# A minibinder against bacterial methionine–tRNA ligase

The target, bacterial methionine–tRNA ligase: MSNDLPKQAETRSAAETLSPSVDSSEIVNAGTPAIQAAAQQADEQIDIELFGRVKLRVGQIESAEKIEKSKKLLKLQVNLGPTYGKRQILAGISQFYQPEELVGRKIVVVANLKPAKLMGEESQGMLLAASNQDLSVLNLVDPGQDLEVGSEVR

The starting 63-residue minibinder: SFSEASKAAYRMYVIRRGFGDIEEDADNMTEQDARDMQRNLREAFGPETADRFFNDWKAAKAQ

Predicted complex (target, then binder):
């Protein structure tokens, strides 16, 4: 039985159980006020309407390659189905996955994330992955093989 | 070179899009890449965090 799923909504910083009785000041003192504020907001409860504004889809990786400027980022071409189309998505997973093993894999993508540039490349979404606190283990969230590309994830 | 605050901000931002390490990426980061990241961090965490990151990057490139 796996109990490693975060119970806290939406962020790994919500699993700041590094020491529940430690003054959270040790974790809070690791960053600026803005970072501390963001971590505190990540722990807040949300309404189902807010979660519903995040559009998650089953995507299929069509190609993957390393980015020469970054040791950890991979550049993925991902099909998100008819509504969201094909996207370039950057993900810092190269220490855990080689590009060739990713081709054809179905993943879960945040399809309505604002685009951003990272290391000279545009990223038009974000895949979901689970990891432990020290980032020694990472697994892509797997929607299974029998769902159509573009299927909703709820 | 990079303050702990800048490392944390980069990690938090990049974790949500995957996993990265600024100290590994910085050598290959052009000024435009750093400005793009500054913009990303400003949107996510505000101007103080973004400007500290960019200043740390500049200091790291000067060495």
């Amino acid at each position: 039985m796996s109990n490693d799923l975060p119970k806290q909504a939406e962020t790994r910083s919500a699993a700041e159980t590094l020491s529940p009785s430690v003054d959270s000041s040790e974790i809070v003192n690791a960053g600026t006020p803005a970072i501390q504020a963001a971590a505190q907001q990540a722990d807040e409860q949300i309404d189902i309407e807010l979660f519903g504004r995040v559009k998650l889809r089953v995507g299929q990786i069509e190609s993957a390659e390393k980015i020469e400027k970054s040791k950890k980022l991979l550049k993925l071409q991902v099909n998100l189905g008819p509504t969201y189309g094909k996207r370039q998505i950057l993900a810092g997973i190269s220490q855990f996955y080689q590009p060739e093993e990713l081709v054809g894999r179905k993943i879960v993508v945040v399809a309505n994330l604002k685009p951003a540039k990272l290391m000279g490349e545009e990223s038009q979404g974000m895949l979901l992955a689970a990891s432990n606190q020290d980032l020694s283990v990472l697994n892509l969230v797997d929607p299974g093989q029998d769902l159509e590309v573009g299927s909703e994830v709820r | 070179s990079f303050s702990e605050a800048s490392k944390a901000a980069y990690r938090m931002y990049v974790i949500r899009r995957g996993f990265g390490d600024i100290e590994e990426d910085a050598d290959n980061m052009t000024e435009q890449d750093a400005r793009d990241m500054q913009r990303n961090l400003r949107e996510a965490f505000g101007p103080e965090t973004a400007d500290r990151f960019f200043n740390d990057w500049k200091a790291a490139k000067a060495q």

The target site combined hydrophobic side chains, including Leu73, Leu90, Leu118 and Met119, with several lysines and accessible backbone groups. The binder initially presented Tyr13 and Arg17 from helix 1, Phe19 from the following loop, and a largely polar stretch from Asp25 to Asn40. Residues numbered above 63 belong to the target, and lower numbers are the binder's unless marked otherwise.

All structures and binding effects here were computed, and none is an experimental observation.

## The helices and the first loop

Mutating threonine 49 to methionine left predicted binding about the same. This helix 4 position had no stable partner, and methionine only grazed the target's Thr32. The starting design remained the parent sequence, the best so far and the basis for the next variant.

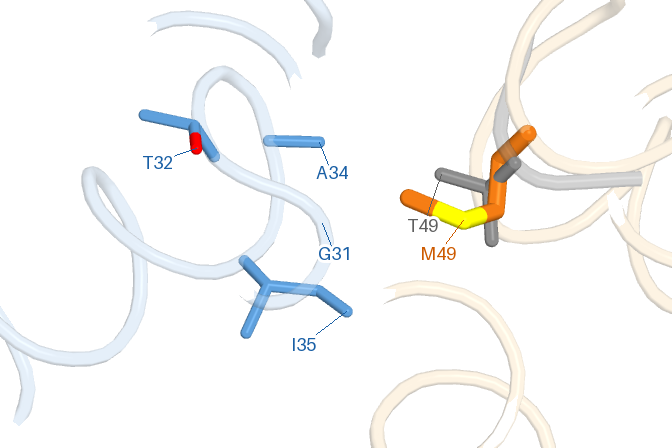
Threonine 49 (gray) to methionine (orange), with target Gly31, Thr32, Ala34 and Ile35 in blue. Here and below, any dashes link polar atoms that lie close in one sampled model; a bond that most other predictions lack is treated as absent in the text.

Phenylalanine 19 to histidine was also neutral in the prediction and was not kept. Phenylalanine had rested against Gly92, Leu135 and Leu138. In a shifted pose, histidine lay against Lys72 and Leu135 and hydrogen-bonded to Gly92, backbone to backbone, apparently an even trade.

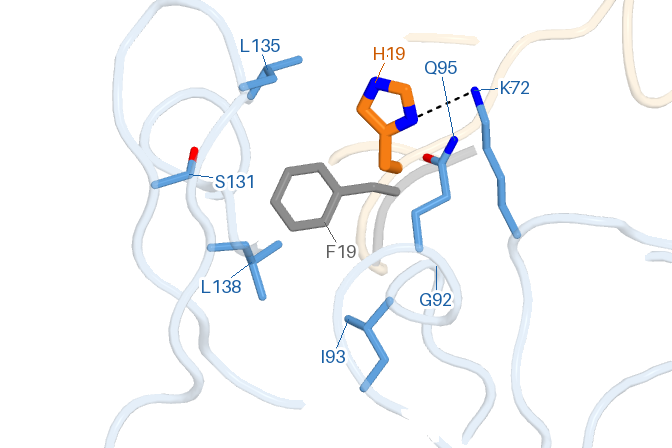
Phenylalanine 19 to histidine, near target Lys72, Gly92, Leu135 and Leu138.

With isoleucine 15 to glutamate and asparagine 55 to aspartate, predicted binding was stronger, and both entered the parent sequence. The pose moved, but neither position held a stable target contact before or after, so direct contacts did not explain the gain.

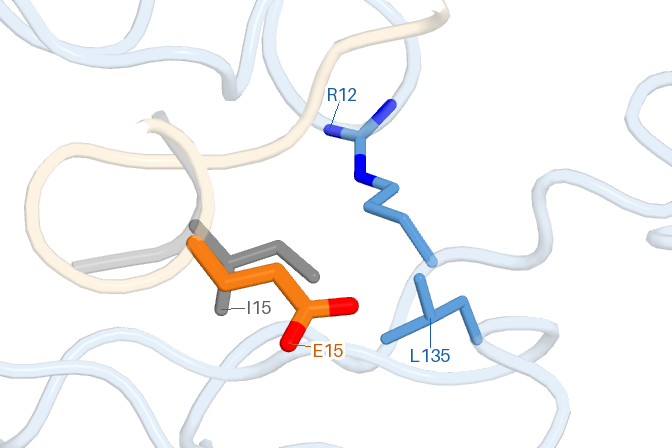
Isoleucine 15 to glutamate, with the target's Arg12 and Leu135.

Methionine 12 to arginine had a positive predicted effect and was carried forward. Methionine had brushed the target's Ala38, whereas arginine found no lasting partner. The benefit probably came through repositioning: Phe19 left Leu135 and met Leu73, and Glu24 formed a salt bridge with Lys71, although Arg17 lost its hydrogen bond to the Lys114 backbone.

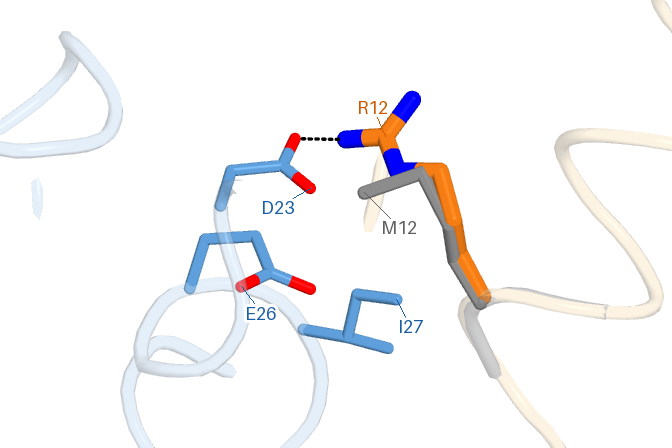
Methionine 12 to arginine, with the old binder superposed on the new pose, near target Asp23, Glu26 and Ile27.

Tyrosine 13 to lysine made predicted binding much weaker and was rejected. The tyrosine had only light contact with Ala116 and Leu118, yet the variant had no reliable bound pose. The ring may have supported the binder's own structure in a way a flexible, charged chain could not.

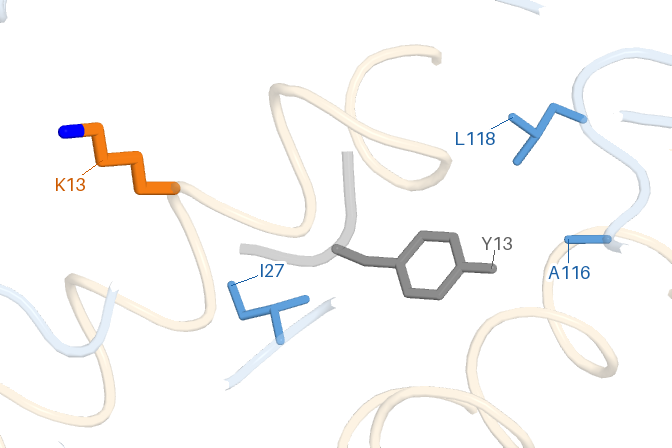
Tyrosine 13 to lysine, superposed on the earlier pose, with target Ile27, Ala116 and Leu118.

Aspartate 21 to glutamate, paired with alanine 44 to glutamate, was expected to hurt and was dropped. Residue 21 still skimmed Lys72, and residue 44 still had no steady partner. Tyr13 gained packing against Leu118, but the Glu24–Lys71 salt bridge disappeared, a possible cost that could not be assigned to either mutation.

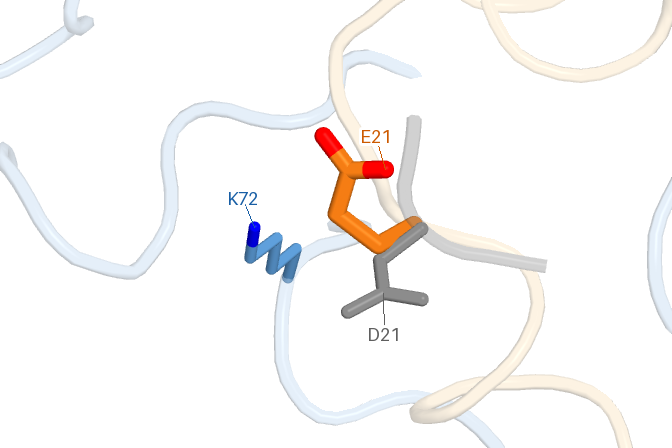
Aspartate 21 to glutamate, beside target Lys72.

Isoleucine 22 to threonine made predicted binding much stronger and joined the parent sequence. Isoleucine had made no lasting contact, whereas threonine settled against Lys72 and Leu73. The smaller, more polar side chain may have let the loop seat differently. In the new pose Arg17 met Leu113 and hydrogen-bonded to the backbones of Lys114 and Ser123. These gains apparently outweighed the loss of Arg16's packing against Met126 and of the hydrogen bonds from Arg17 to Gly92 and Asn28 to Lys69.

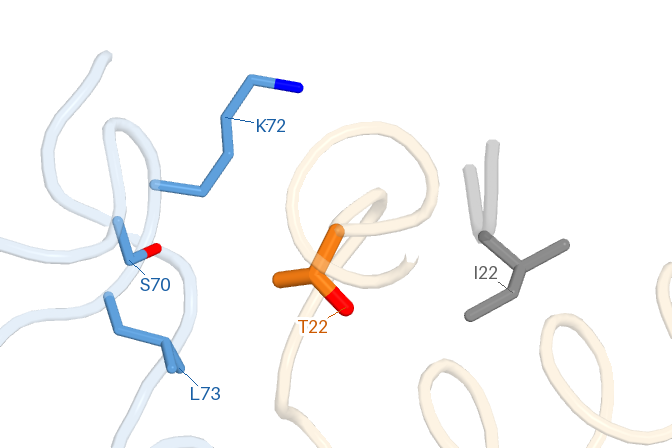
Isoleucine 22 to threonine, with the old binder superposed on the new pose, beside target Ser70, Lys72 and Leu73.

## The leucine patch and its polar rim

The predicted effect of phenylalanine 19 to tyrosine with glutamate 43 to glycine was negative, so the parent sequence stood. Either ring lay against Leu73, Leu90, Leu118 and Ser123, while glycine gave up a glancing contact with Lys114. Arg17 lost hydrogen bonds to the Ser123 and Gly125 backbones, and Thr22 lost its packing against Lys72. Glycine may have loosened helix 3, but its effect was not isolated.

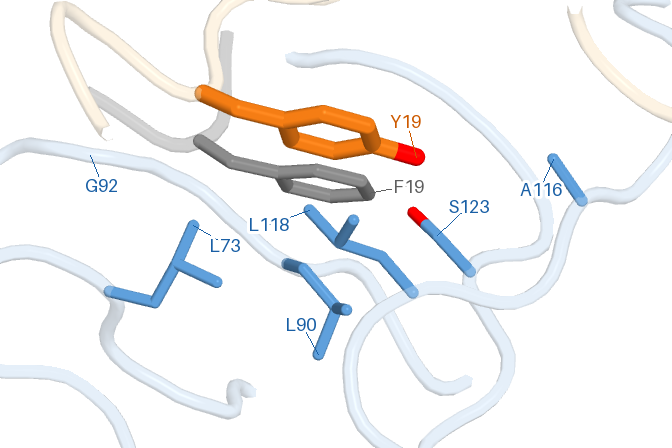
Phenylalanine 19 to tyrosine, among target Leu73, Leu90, Leu118 and Ser123.

Aspartate 25 to glutamate made little difference to predicted binding and was not retained. The longer acid preserved the packing and hydrogen bond with Ser70 and also bonded to the Lys71 backbone. Perhaps offsetting this, Met29 and Asp33 lost their packing against Met119, and Asp33 its bond to the Gly120 backbone.

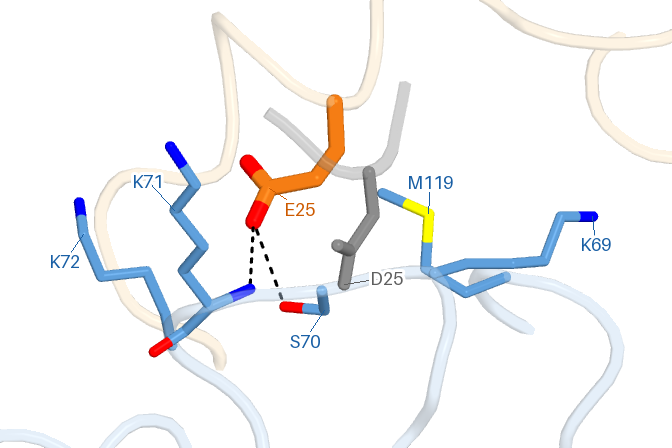
Aspartate 25 to glutamate, near target Ser70, Lys71 and Met119.

Tyrosine 13 to lysine, repeated in the newer parent sequence, again had a strongly negative predicted effect and was discarded. Tyrosine now only grazed Ala116, yet lysine gave no dependable pose. So slight a contact could not explain the loss, again suggesting a structural role.

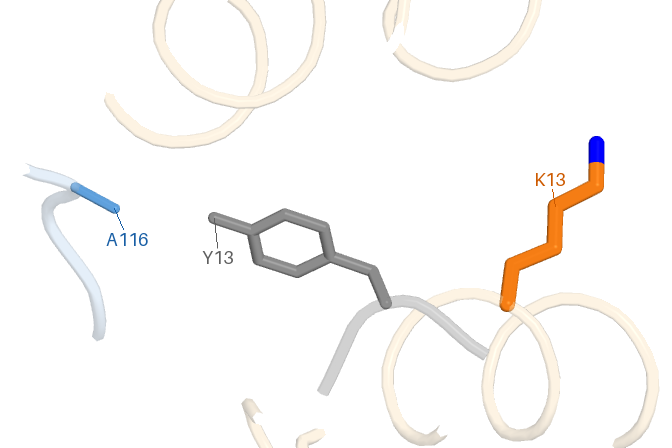
Tyrosine 13 to lysine, superposed on the earlier pose, beside target Ala116.

Serine 1 to glutamine with glutamate 43 to aspartate left predicted binding essentially unchanged, and neither was kept. Residue 1 had no stable partner in either form, and both acids at 43 just reached Lys114. Thr22's packing against Lys72 and Asp33's contacts with Met119 and Gly120 were lost without evident cost.

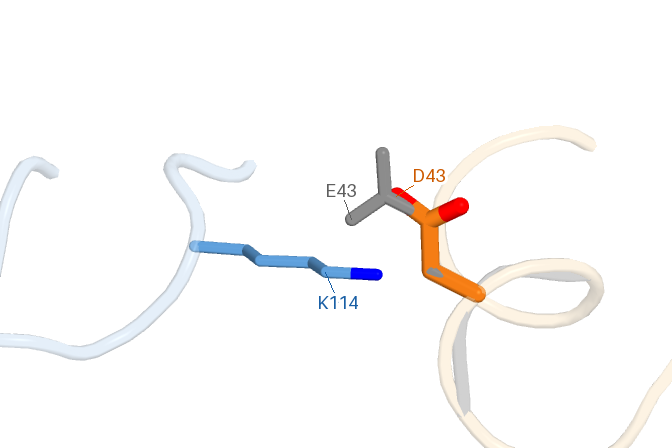
Glutamate 43 to aspartate, with the old binder superposed on the new pose, beside target Lys114.

Together, phenylalanine 19 to tyrosine, glycine 20 to asparagine and aspartate 21 to methionine were expected to help, and this variant became the parent sequence. Tyr19 kept the ring's partners. Where glycine had only brushed Gly92, Asn20 hydrogen-bonded to its backbone and leaned against Leu135. Met21 exchanged a backbone hydrogen bond to Lys72 for packing against Leu73, Leu118 and Met119. Fuller coverage of this hydrophobic patch plausibly outweighed Arg17's lost packing with Leu113 and bonds to Lys114 and Ser123, though no single mutation could be credited.

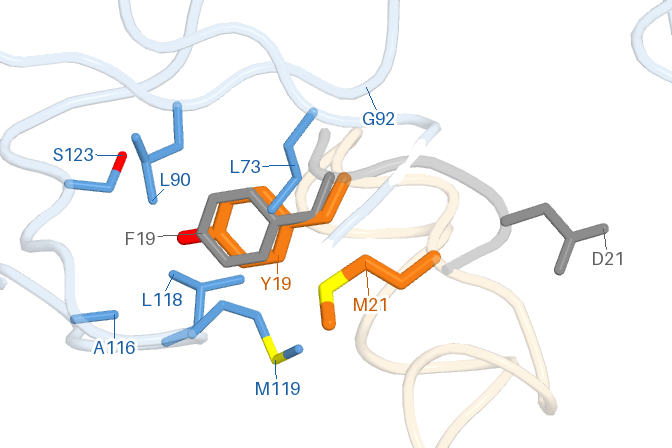
Phenylalanine 19 to tyrosine and aspartate 21 to methionine, among target Leu73, Leu90, Leu118 and Met119.

## The loop and its flanking helices

Combining tyrosine 19 to histidine, asparagine 40 to aspartate and glutamate 43 to tryptophan made predicted binding far weaker, and the variant was rejected. No credible pose emerged. In the parent sequence, Tyr19 had covered the leucines, Asn40 had bonded to the Lys117 backbone, and Glu43 had lain against Lys114. A more polar ring, a lost amide donor or a lost negative charge could each have contributed.

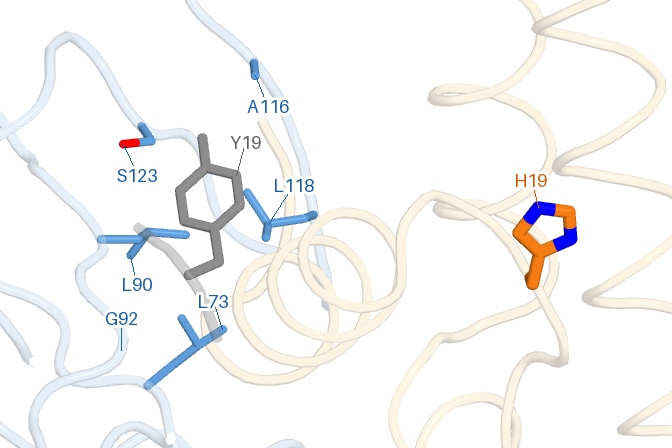
Tyrosine 19 to histidine, superposed on the earlier pose, among target Leu73, Leu90, Leu118 and Ser123.

Predicted binding was weaker with arginine 17 to methionine and asparagine 40 to methionine, so neither was adopted. Arginine's light contacts, from Leu113 to Met126, gave way to packing against Met126 alone. Met40 lay against Ala116, but its side chain could not replace the hydrogen bond to Lys117, and Tyr19 lost its packing against Ser123. Nonpolar contact seemed a poor substitute along this stretch of target backbone.

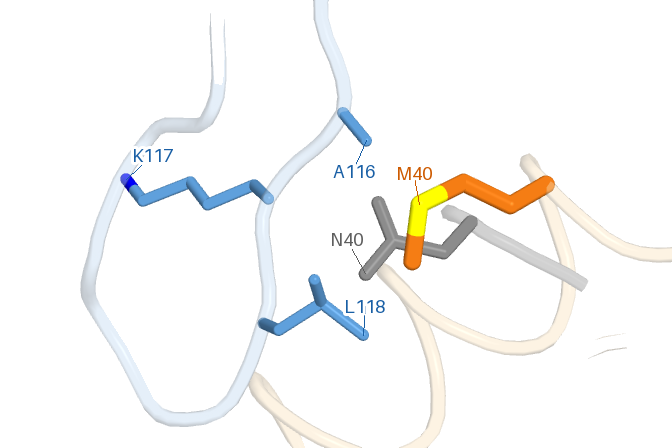
Asparagine 40 to methionine, beside target Ala116, Lys117 and Leu118.

Glycine 18 to aspartate, methionine 21 to leucine and phenylalanine 45 to histidine had a negative predicted effect and were set aside. Residue 18 kept its backbone bond with Gly92, and residue 45 had no stable target contact either way. The shorter, branched Leu21 retained Leu73 and Leu118 but missed Met119. Although Arg17 gained packing against Met126, Asp25 lost its hold on Ser70 and Asp33 its bond to Gly120, so the cost may have been spread out.

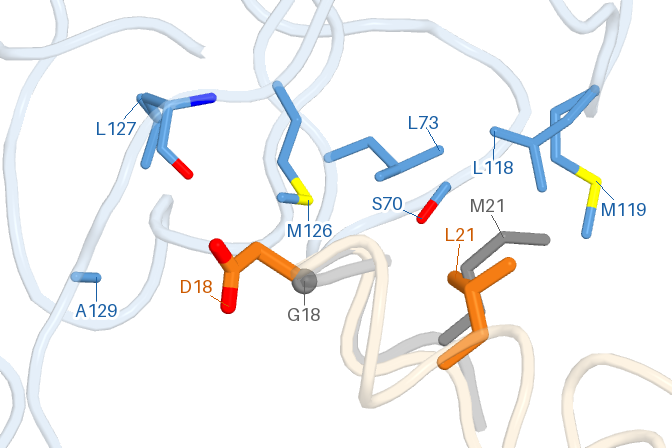
Methionine 21 to leucine and glycine 18 to aspartate, with target Ser70, Leu73, Leu118, Met119 and Met126.

Tyrosine 13 to arginine with tyrosine 19 to phenylalanine was expected to hurt badly and was not kept. The tyrosines had brushed Ala116 and covered the leucine patch, respectively, and the variant could not be placed with confidence. Since phenylalanine had served at 19 before, and lysine had been damaging at 13, Arg13 was the likelier cause.

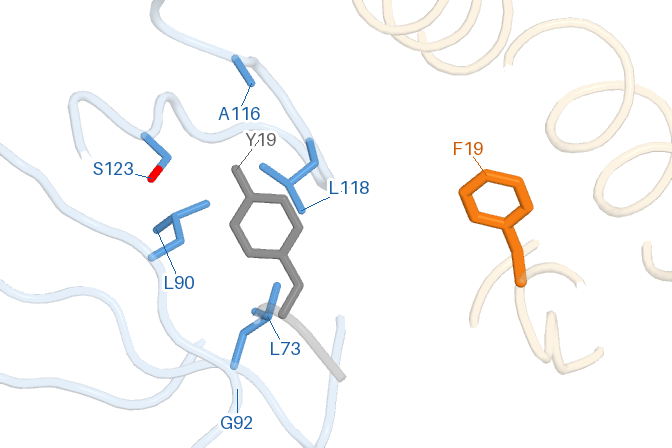
Tyrosine 19 to phenylalanine, superposed on the earlier pose, among target Leu73, Leu90, Leu118 and Ser123.

A variant carrying arginine 17 to lysine, methionine 37 to phenylalanine and phenylalanine 45 to tryptophan had much weaker predicted binding and was discarded. It gave no reliable pose, although Arg17 had touched the target only lightly, Met37 had just reached Leu118, and Phe45 had no steady partner. The bulkier residues at 37 and 45 might have disturbed packing between the binder's helices.

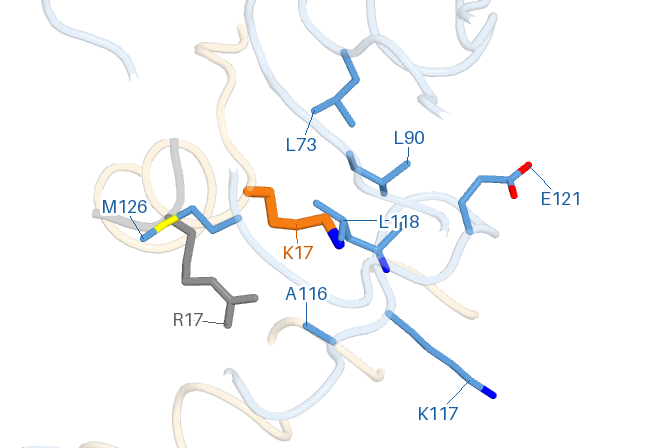
Arginine 17 to lysine, superposed on the earlier pose, with target residues including Ala116, Leu118 and Met126.

For tyrosine 19 to phenylalanine, aspartate 25 to proline and glutamate 43 to lysine, the predicted effect was strongly negative, leaving the parent sequence in place. Phe19 lost Leu73 but gained a backbone bond with Gly92, while Gly18 and Asn20 lost their bonds to that residue. Pro25 no longer engaged Ser70, nor Lys43 the target's Lys114, and renewed Arg17 contacts did not compensate. Proline may have distorted helix 2, and the lysines may have repelled each other.

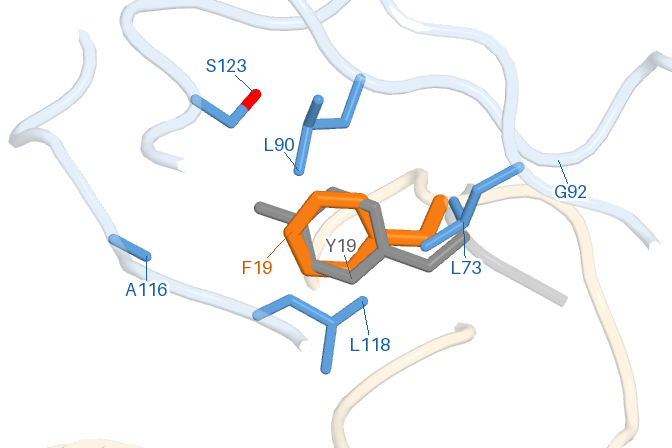
Tyrosine 19 to phenylalanine, with target Leu73, Leu90, Gly92, Leu118 and Ser123.

## The whole interface

The best design overall was: SFSEASKAAYRRYVERRGYNMTEEDADNMTEQDARDMQRNLREAFGPETADRFFDDWKAAKAQ

It differed from the start by Arg12, Glu15, Tyr19, Asn20, Met21, Thr22 and Asp55. Its predicted binding was much stronger, and its interface was modelled with confidence.

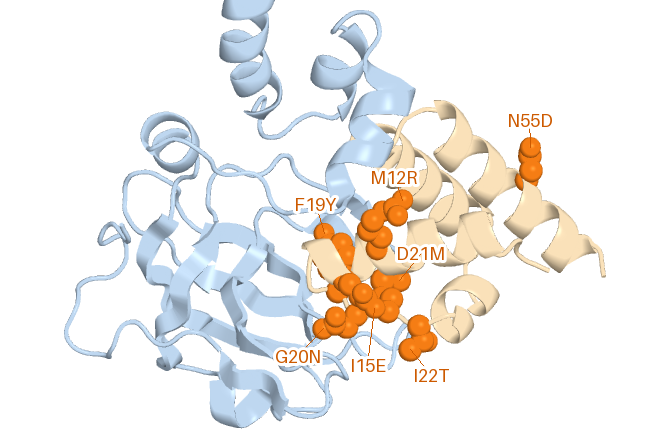
The final complex, with the target pale blue, the binder pale orange and side chains changed from the start as orange spheres.

The predictions favored a binder whose loop covered the target's hydrophobic patch, with tyrosine or phenylalanine at 19, a long nonpolar methionine at 21, and a small polar threonine at 22, the clearest single gain. Gly18 and Asn20 tied this loop to the Gly92 backbone. Around it, the favored arrangement had an acid at 25 for Ser70, Met29 against Met119, Asp33 paired with Lys69, an amide at 40 for the Lys117 backbone, and acids at 36 and 43 beside Lys117 and Lys114.

The predictions argued against replacing Tyr13 with a positively charged residue. Less certainly, because these mutations came in combinations, they also disfavored proline at 25, loss of the amide at 40 or the acid at 43, and extra bulk at 37 and 45.